Shaping a minibinder against a DUF924 domain-containing protein

The surface that the binder covers on its target, a DUF924 domain-containing protein from Rhodobacterales, is mostly helical and mixes aromatic and aliphatic side chains with charged ones. The binder is a helical minibinder of 75 residues. All structures and binding effects here are inferred by computation rather than measured.

Target sequence: MGFLPTDVLDFWFPDTGHQNAPETYAAFWSGHMQGGMDDAIISGFADLTHAAATGLLVHWADTARGRLALIVALDQFSRSLWRNTPAAYAQDIKAARLALEGMANGHFGCLQPWEIMFFYIAIAHCEGPDHLARMHKLDDAVELVI

Starting binder sequence: MSERESKVRFLRLWRKVILGGVEIVEKYGKAELLSDEELKKARKDALKVVKKILEEEGFSLEQAEDFVNNMLYFA

A model of the two together, with the target as the first chain:
């Protein structure tokens, strides 16, 4: 397997200037999230997403950027690859755990706000007991970085 | 505005958008699973929440629909 974290990150965070302001960030994702990325993910990232889902890429989490890439693959690429099936959500707990670990080990503070949002989103997707409390832990970590 | 101040505003705004999305999902369920009628109701509520957030954080309301989409489909 020749997959690299930058394969995911260059795709998900293209240098188009959209993260320069909340409004352009909102417009970018508004234009892509209702299936707009699905074809690209299905055609270019299916093997990578399967590798992530089966645990072959766990070593990516050794770095902040690798952890971010793994979270995106597990939380976001899964949703595109397996849209309209329960499999789309099957990696939510794993992605959320990676995000919480990255908050605890300092990886969170190594990332840009628009990258951090995908940690926050992964945690938000993992419903269950104490959901709001888990979201507040992320808020506390963000306050420390600020 | 400094780069740090911009990052802080970005993060505060987007945290509120995502938390609003969690609340909408709690009330209506996931947007992709809603009927057209339920989605219309969810979007109306989300718009109210988005407008409040944008006003609180000092952002224009012009792009409110983009933030609604983010609120509904990121959560």
């Amino acid at each position: 397997m020749g997959f690299l974290p930058t394969d995911v990150l260059d795709f998900w965070f293209p240098d188009t200037g959209h993260q320069n302001a909340p409004e352009t960030y909102a417009a970018f994702w508004s234009g892509h999230m209702q299936g707009g990325m699905d074809d690209a993910i299905i055609s270019g990232f299916a093997d990578l997403t399967h590798a992530a889902a089966t645990g072959l890429l766990v070593h990516w989490a050794d770095t902040a950027r690798g952890r971010l890439a793994l979270i995106v693959a597990l939380d976001q690429f899964s949703r595109s690859l397996w849209r309209n099936t329960p499999a789309a959500y099957a990696q939510d707990i794993k992605a959320a755990r990676l995000a919480l670990e990255g908050m605890a080990n300092g990886h969170f503070g190594c990332l840009q706000p628009w990258e951090i949002m995908f940690f926050y989103i992964a945690i938000a997707h993992c419903e269950g007991p104490d959901h709001l409390a888990r979201m507040h832990k992320l808020d506390d970590a963000v306050e420390l970085v600020i | 505005m400094s780069e740090r101040e911009s990052k802080v505003r970005f993060l505060r705004l987007w945290r509120k958008v995502i938390l609003g999305g969690v609340e909408i999902v709690e009330k209506y369920g996931k947007a992709e699973l809603l009927s057209d009628e339920e989605l219309k109701k969810a979007r109306k509520d989300a718009l109210k929440v988005v407008k409040k957030i944008l006003e609180e954080e000092g952002f224009s309301l012009e792009q409110a629909e983009d933030f609604v989409n983010n609120m509904l489909y990121f959560a």

Each candidate carries mutations in the binder and is compared with the working design, the best so far. Its mutations are carried forward only if it is predicted to do better.

How would you characterise the binding outcome of methionine in place of Phe59? Predicted binding is greatly impaired. The original loop residue rests against the target's Pro22 and Glu23, and a flexible chain may be a poor substitute for its flat ring. This candidate cannot be placed reliably on the target, so its contacts are unknown.

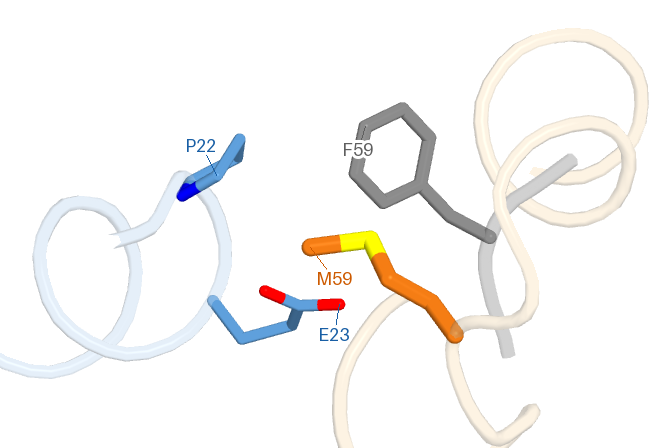
Methionine in place of Phe59, overlaid on the earlier design's pose, with the old side chain gray, the new one orange and target Pro22 and Glu23 blue. Only one of the repeated predictions is pictured each time, with dashes for its possible hydrogen bonds; the text goes by what most predictions agree on, which may be fewer bonds.

Does valine in place of Asn70 enhance binding to the target? Yes, it enhances predicted binding. In helix 3, asparagine touches target Met33 and hydrogen-bonds to the backbone of Ala26. Valine gives up that bond but nestles among the target's Ala26, Trp29, Ser30 and Met33, while binder Tyr73 gains hydrogen bonds to target Asp38 and Arg83. A compact nonpolar side chain probably suits this largely hydrophobic patch. Val70 joins the working design.

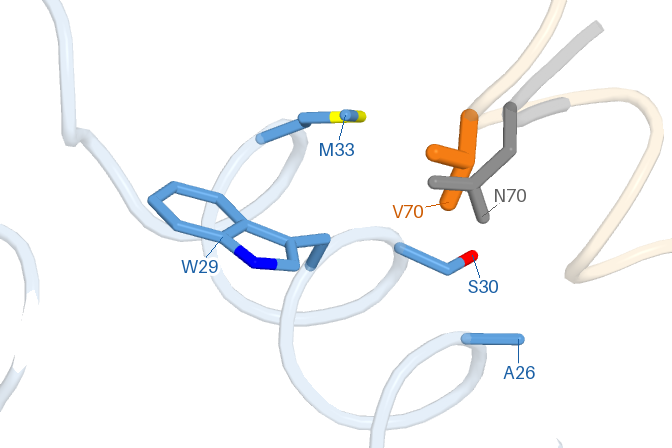
Valine in place of Asn70, with target Ala26, Trp29, Ser30 and Met33.

Do alanine in place of Val25, isoleucine in place of Glu38 and asparagine in place of Gln63 strengthen binding? No, modelled binding gets weaker. Binder positions 25 and 38 have little or no contact with the target, and the shorter loop residue at 63 only grazes target Glu23, which glutamine lies against. These small changes do not clearly explain the decline.

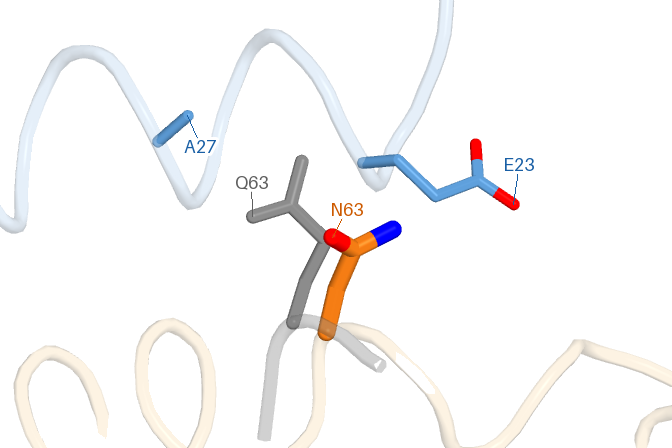
Asparagine in place of Gln63, with target Glu23 and Ala27.

What do threonine in place of Trp14, arginine in place of Tyr73 and tryptophan in place of Phe74 do to binding? They are predicted to weaken it greatly. In helix 1, threonine loses the contact with target Ala26. In helix 3, arginine forms a salt bridge with target Asp38 but brings positive charge near Arg83, formerly a hydrogen-bond partner. The new tryptophan reaches target Tyr25 but loses Trp12 and Gln76. Repulsion and poorer fit may both contribute.

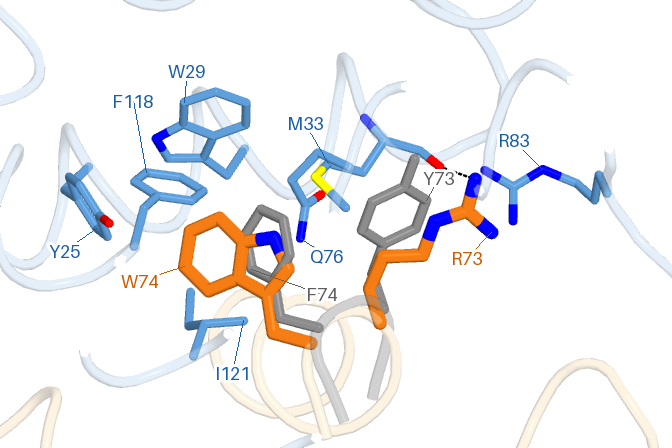
Tryptophan in place of Phe74 and arginine in place of Tyr73, with target Trp29, Met33, Arg83 and Phe118.

With asparagine in place of Arg15, isoleucine in place of Val70 and methionine in place of Phe74, is binding stronger or weaker? Much weaker, by prediction. Neutral asparagine in helix 1 cannot keep arginine's salt bridge to target Glu143. Isoleucine loses target Met33, and methionine lacks the phenyl ring's contacts with target Trp12, Trp29 and Gln76. Any of these losses could matter.

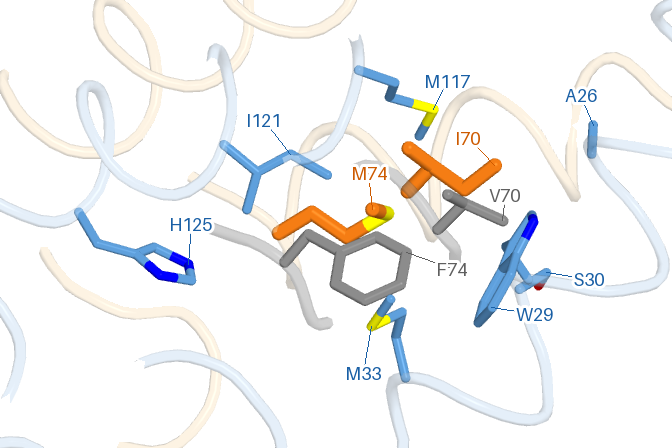
Methionine in place of Phe74 and isoleucine in place of Val70, with target Trp29, Met33 and Ile121.

Do tryptophan in place of Val8, alanine in place of Trp14 and valine in place of Ile18 affect binding? They seem to: computed binding weakens sharply. All lie in helix 1, where position 8 still touches target Ile146. Alanine keeps target Met117 but loses Tyr25 and Ala26, while valine trades target Met117 and Ile121 for Tyr120. The smaller side chains plausibly leave hydrophobic space unfilled.

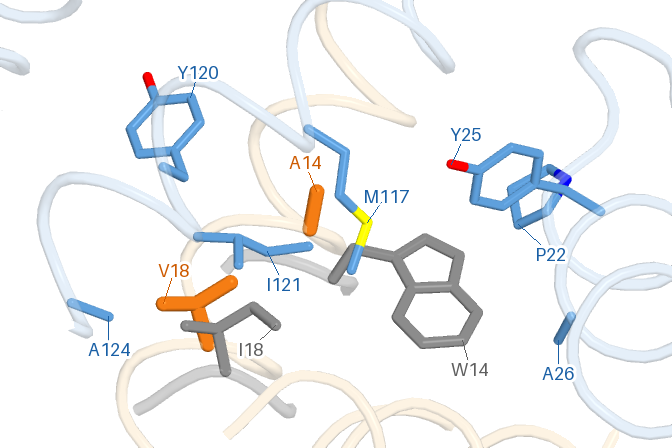
Valine in place of Ile18 and alanine in place of Trp14, with target Tyr25, Met117, Tyr120 and Ile121.

How would you characterise the outcome of tyrosine in place of each of Phe10, Leu19 and Lys30? Modelled binding is severely impaired. Position 10 keeps most of its neighbours, position 19 adds hydrogen bonds to target His136 and Asp139, and loop position 30 exchanges contact with target Tyr89 for a hydrogen bond to Glu127. Binder Tyr73 loses its bond to target Asp38. No single cause stands out, though new hydrogen bonds may not repay the cost of taking polar groups out of water.

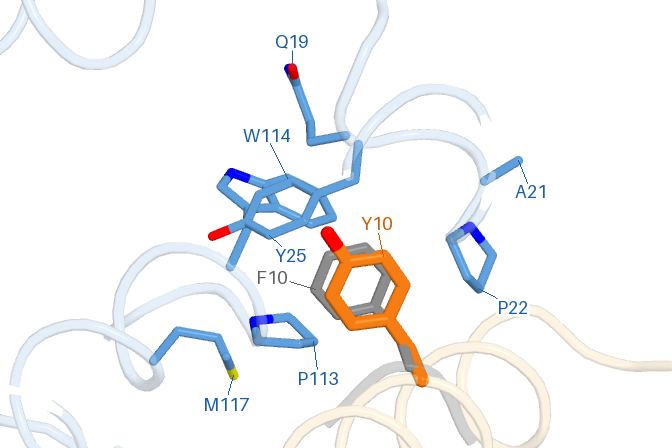
Tyrosine in place of Phe10, with target Pro22, Tyr25, Pro113 and Trp114.

Does asparagine in place of Gln63, on its own, enhance binding? No, predicted binding is essentially unaltered. The shorter amide again draws back from target Glu23, suggesting that this contact matters little. The working design keeps glutamine.

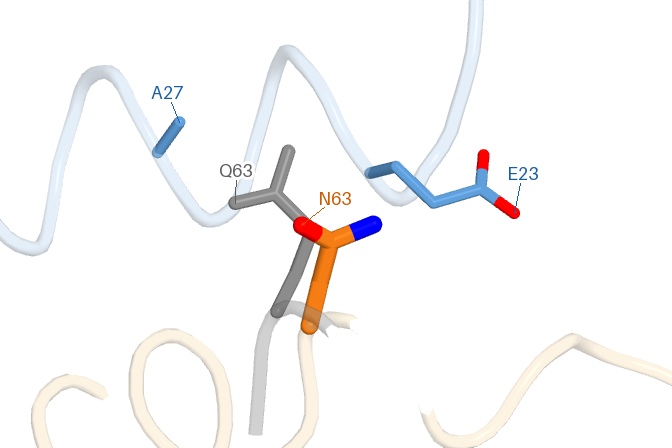
Asparagine in place of Gln63, with target Glu23 and Ala27.

Do alanine in place of Val25, isoleucine in place of Tyr73 and lysine in place of Ala75 strengthen binding? No, it is expected to get far weaker. Isoleucine retains target Met33 but loses Met37 and, having no hydroxyl, the hydrogen bonds to Asp38 and Arg83. The binder's last residue switches its backbone hydrogen bond from target His125 to Arg79, while position 25 loses only a glancing contact. Disrupted polar links at the binder's end are a likely cause.

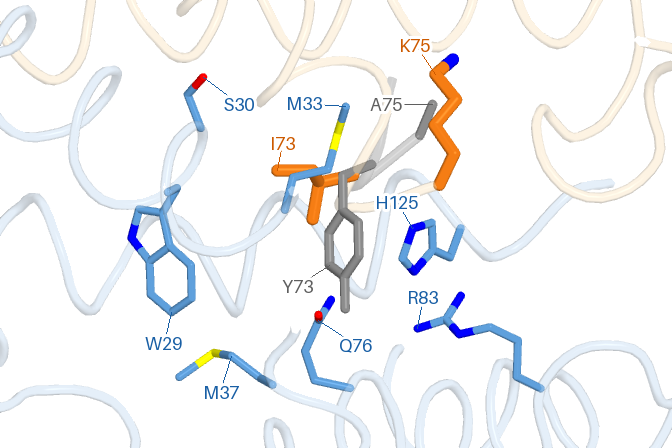
Isoleucine in place of Tyr73 and lysine in place of Ala75, with target Met33, Met37, Arg83 and His125.

What do histidine in place of Phe59, aspartate in place of Leu61 and asparagine in place of Gln63 do to binding? They strengthen it in the prediction. Histidine keeps a ring against target Pro22 but lets go of Glu23, which asparagine only brushes. Position 61 makes no lasting target contact either way, though aspartate may suit an exposed loop. Elsewhere, binder Glu32 gains a salt bridge to target Arg83. No mutation can be credited alone, and all three enter the working design.

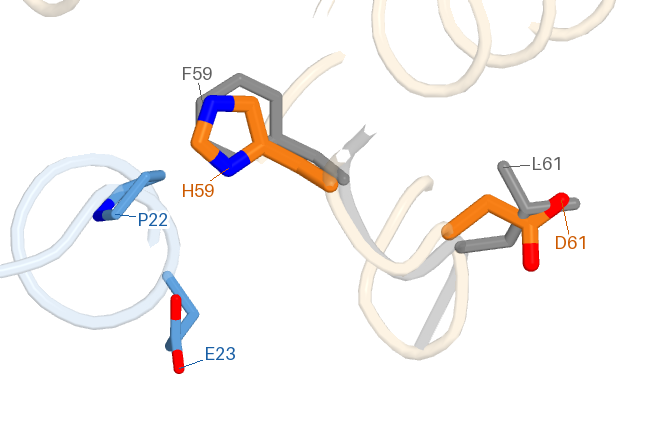
Histidine in place of Phe59 and aspartate in place of Leu61, with target Pro22 and Glu23.

With alanine in place of Val25, isoleucine in place of Glu38 and aspartate in place of Glu62, is binding stronger or weaker? Stronger, as modelled. Valine's faint touch on target Glu127 disappears and none of the new residues steadily meets the target, so contacts do not explain the gain. The first two mutations also appear in an earlier, poorer candidate, suggesting that context matters. All three are carried forward.

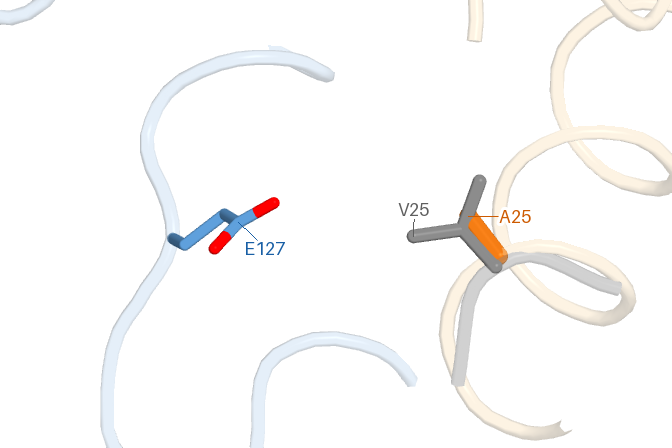
Alanine in place of Val25, with target Glu127.

Do isoleucine in place of Leu13, methionine in place of Arg15 and tyrosine in place of Ala75 affect binding? They seem to: predicted binding weakens. Position 13 still meets target Pro22. Methionine preserves arginine's packing but not its salt bridges to target Asp139 and Glu143. Tyrosine hydrogen-bonds to target Glu127, while the backbone bond to His125 goes. Lost charge pairing is a plausible contributor.

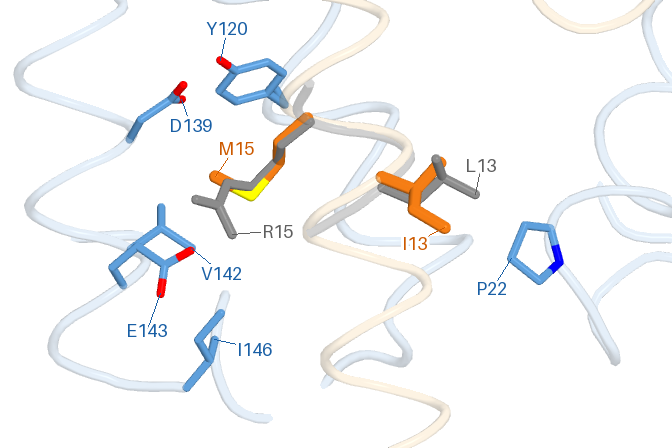
Methionine in place of Arg15 and isoleucine in place of Leu13, with target Pro22, Tyr120, Asp139 and Glu143.

How would you characterise the outcome of tryptophan in place of Phe10, valine in place of Lys30 and tyrosine in place of His59? Computed binding is impaired. Tryptophan adds contacts with target Pro22 and Met117, and tyrosine reaches target Glu23. Valine, however, loses lysine's salt bridge to target Glu127 and most of its contact with Tyr89. That loss may outweigh the additions, or the larger rings may fit less comfortably.

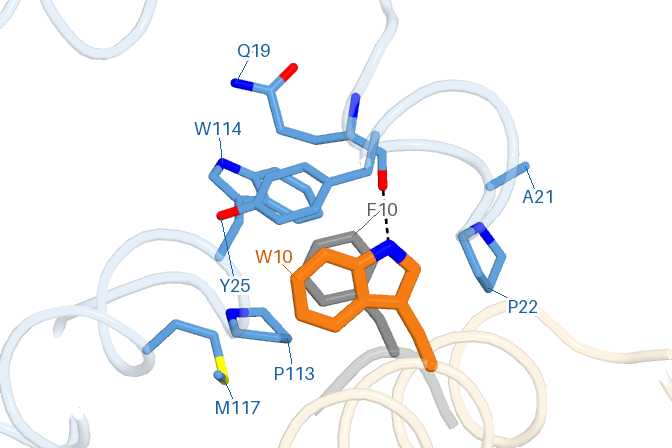
Tryptophan in place of Phe10, with target Gln19, Tyr25, Trp114 and Met117.

Does the candidate with alanine in place of Arg4, histidine in place of Arg15 and aspartate in place of Glu26 enhance binding? No, it greatly reduces predicted binding. Position 4 skims target Ile146 either way. Histidine hydrogen-bonds to target Asp139, but the salt bridges to Asp139 and Glu143 vanish. The shorter aspartate no longer reaches target His131 and Leu132. Charge and reach along helix 1 may both count.

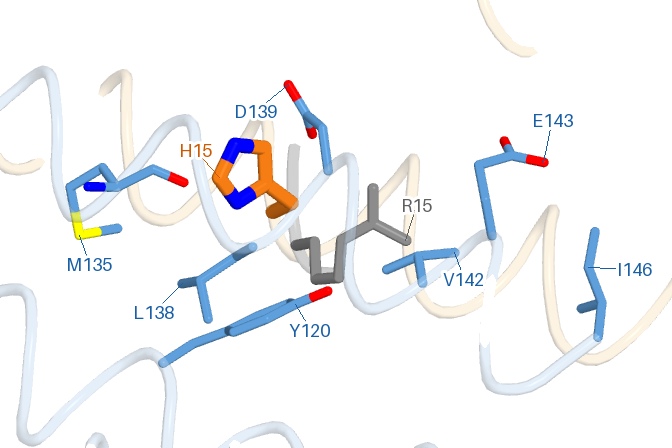
Histidine in place of Arg15, with target Tyr120, Met135, Asp139 and Glu143.

Does methionine in place of Phe67 strengthen binding? No, modelled binding gets weaker. From helix 3, phenylalanine covers the target's Pro22, Glu23 and Ala26, whereas methionine scarcely reaches Ala26. With no other mutation present, the likely reason is the loss of a broad, rigid face against this target helix.

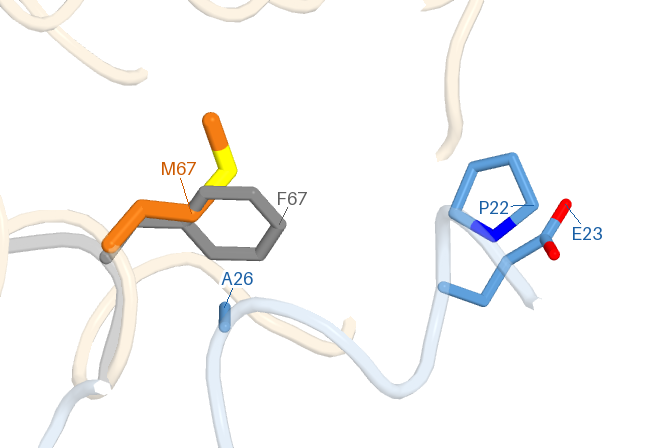
Methionine in place of Phe67, with target Pro22, Glu23 and Ala26.

What does tryptophan in place of Tyr73 do to binding? It is predicted to weaken it. The larger ring keeps target Met33 and adds Trp12, Trp29 and Gln34, but gives up Met37 and the hydrogen bond to Arg83. Tyrosine's shape and hydroxyl apparently serve better here than extra aromatic surface.

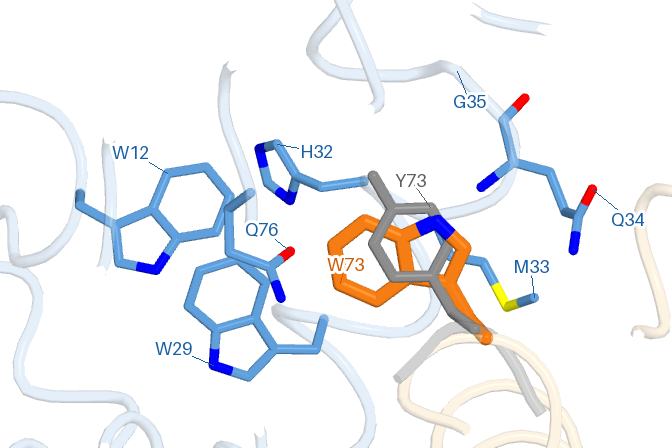
Tryptophan in place of Tyr73, with target Trp12, Trp29, Met33 and Gln34.

The best design overall is the working design carrying Ala25, Ile38, His59, Asp61, Asp62, Asn63 and Val70. It is predicted to bind far better than the starting design, and its interface is modelled with confidence.

Final binder sequence: MSERESKVRFLRLWRKVILGGVEIAEKYGKAELLSDEILKKARKDALKVVKKILEEEGHSDDNAEDFVNVMLYFA

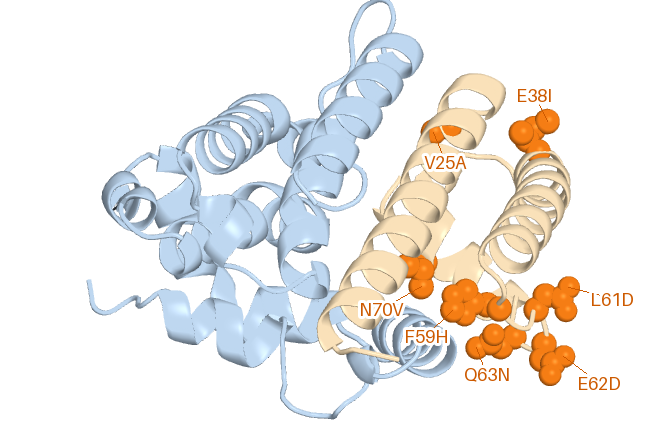
The final complex, with the target pale blue, the binder pale orange and the side chains that differ from the start as orange spheres.

For this target, the predictions favor a hydrophobic face built from binder helices 1 and 3. The clearest preferences, from single mutations, are compact nonpolar valine at 70, an aromatic ring at 67, tyrosine over tryptophan at 73, and a ring over methionine at loop position 59. Contacts and combined mutations also support keeping the binder's Phe10, Trp14, Ile18 and Phe74 against the target surface around Tyr25, Trp29, Met117 and Ile121.

Around that face, the predictions more tentatively favor long charged side chains: binder Arg15 for target Asp139 and Glu143, binder Glu26 for target His131, and binder Lys30 for target Glu127. A polar loop across binder positions 59 to 63 also fares well. They argue against shrinking the hydrophobic anchors, removing the charge at 15, or enlarging rings merely to add contacts.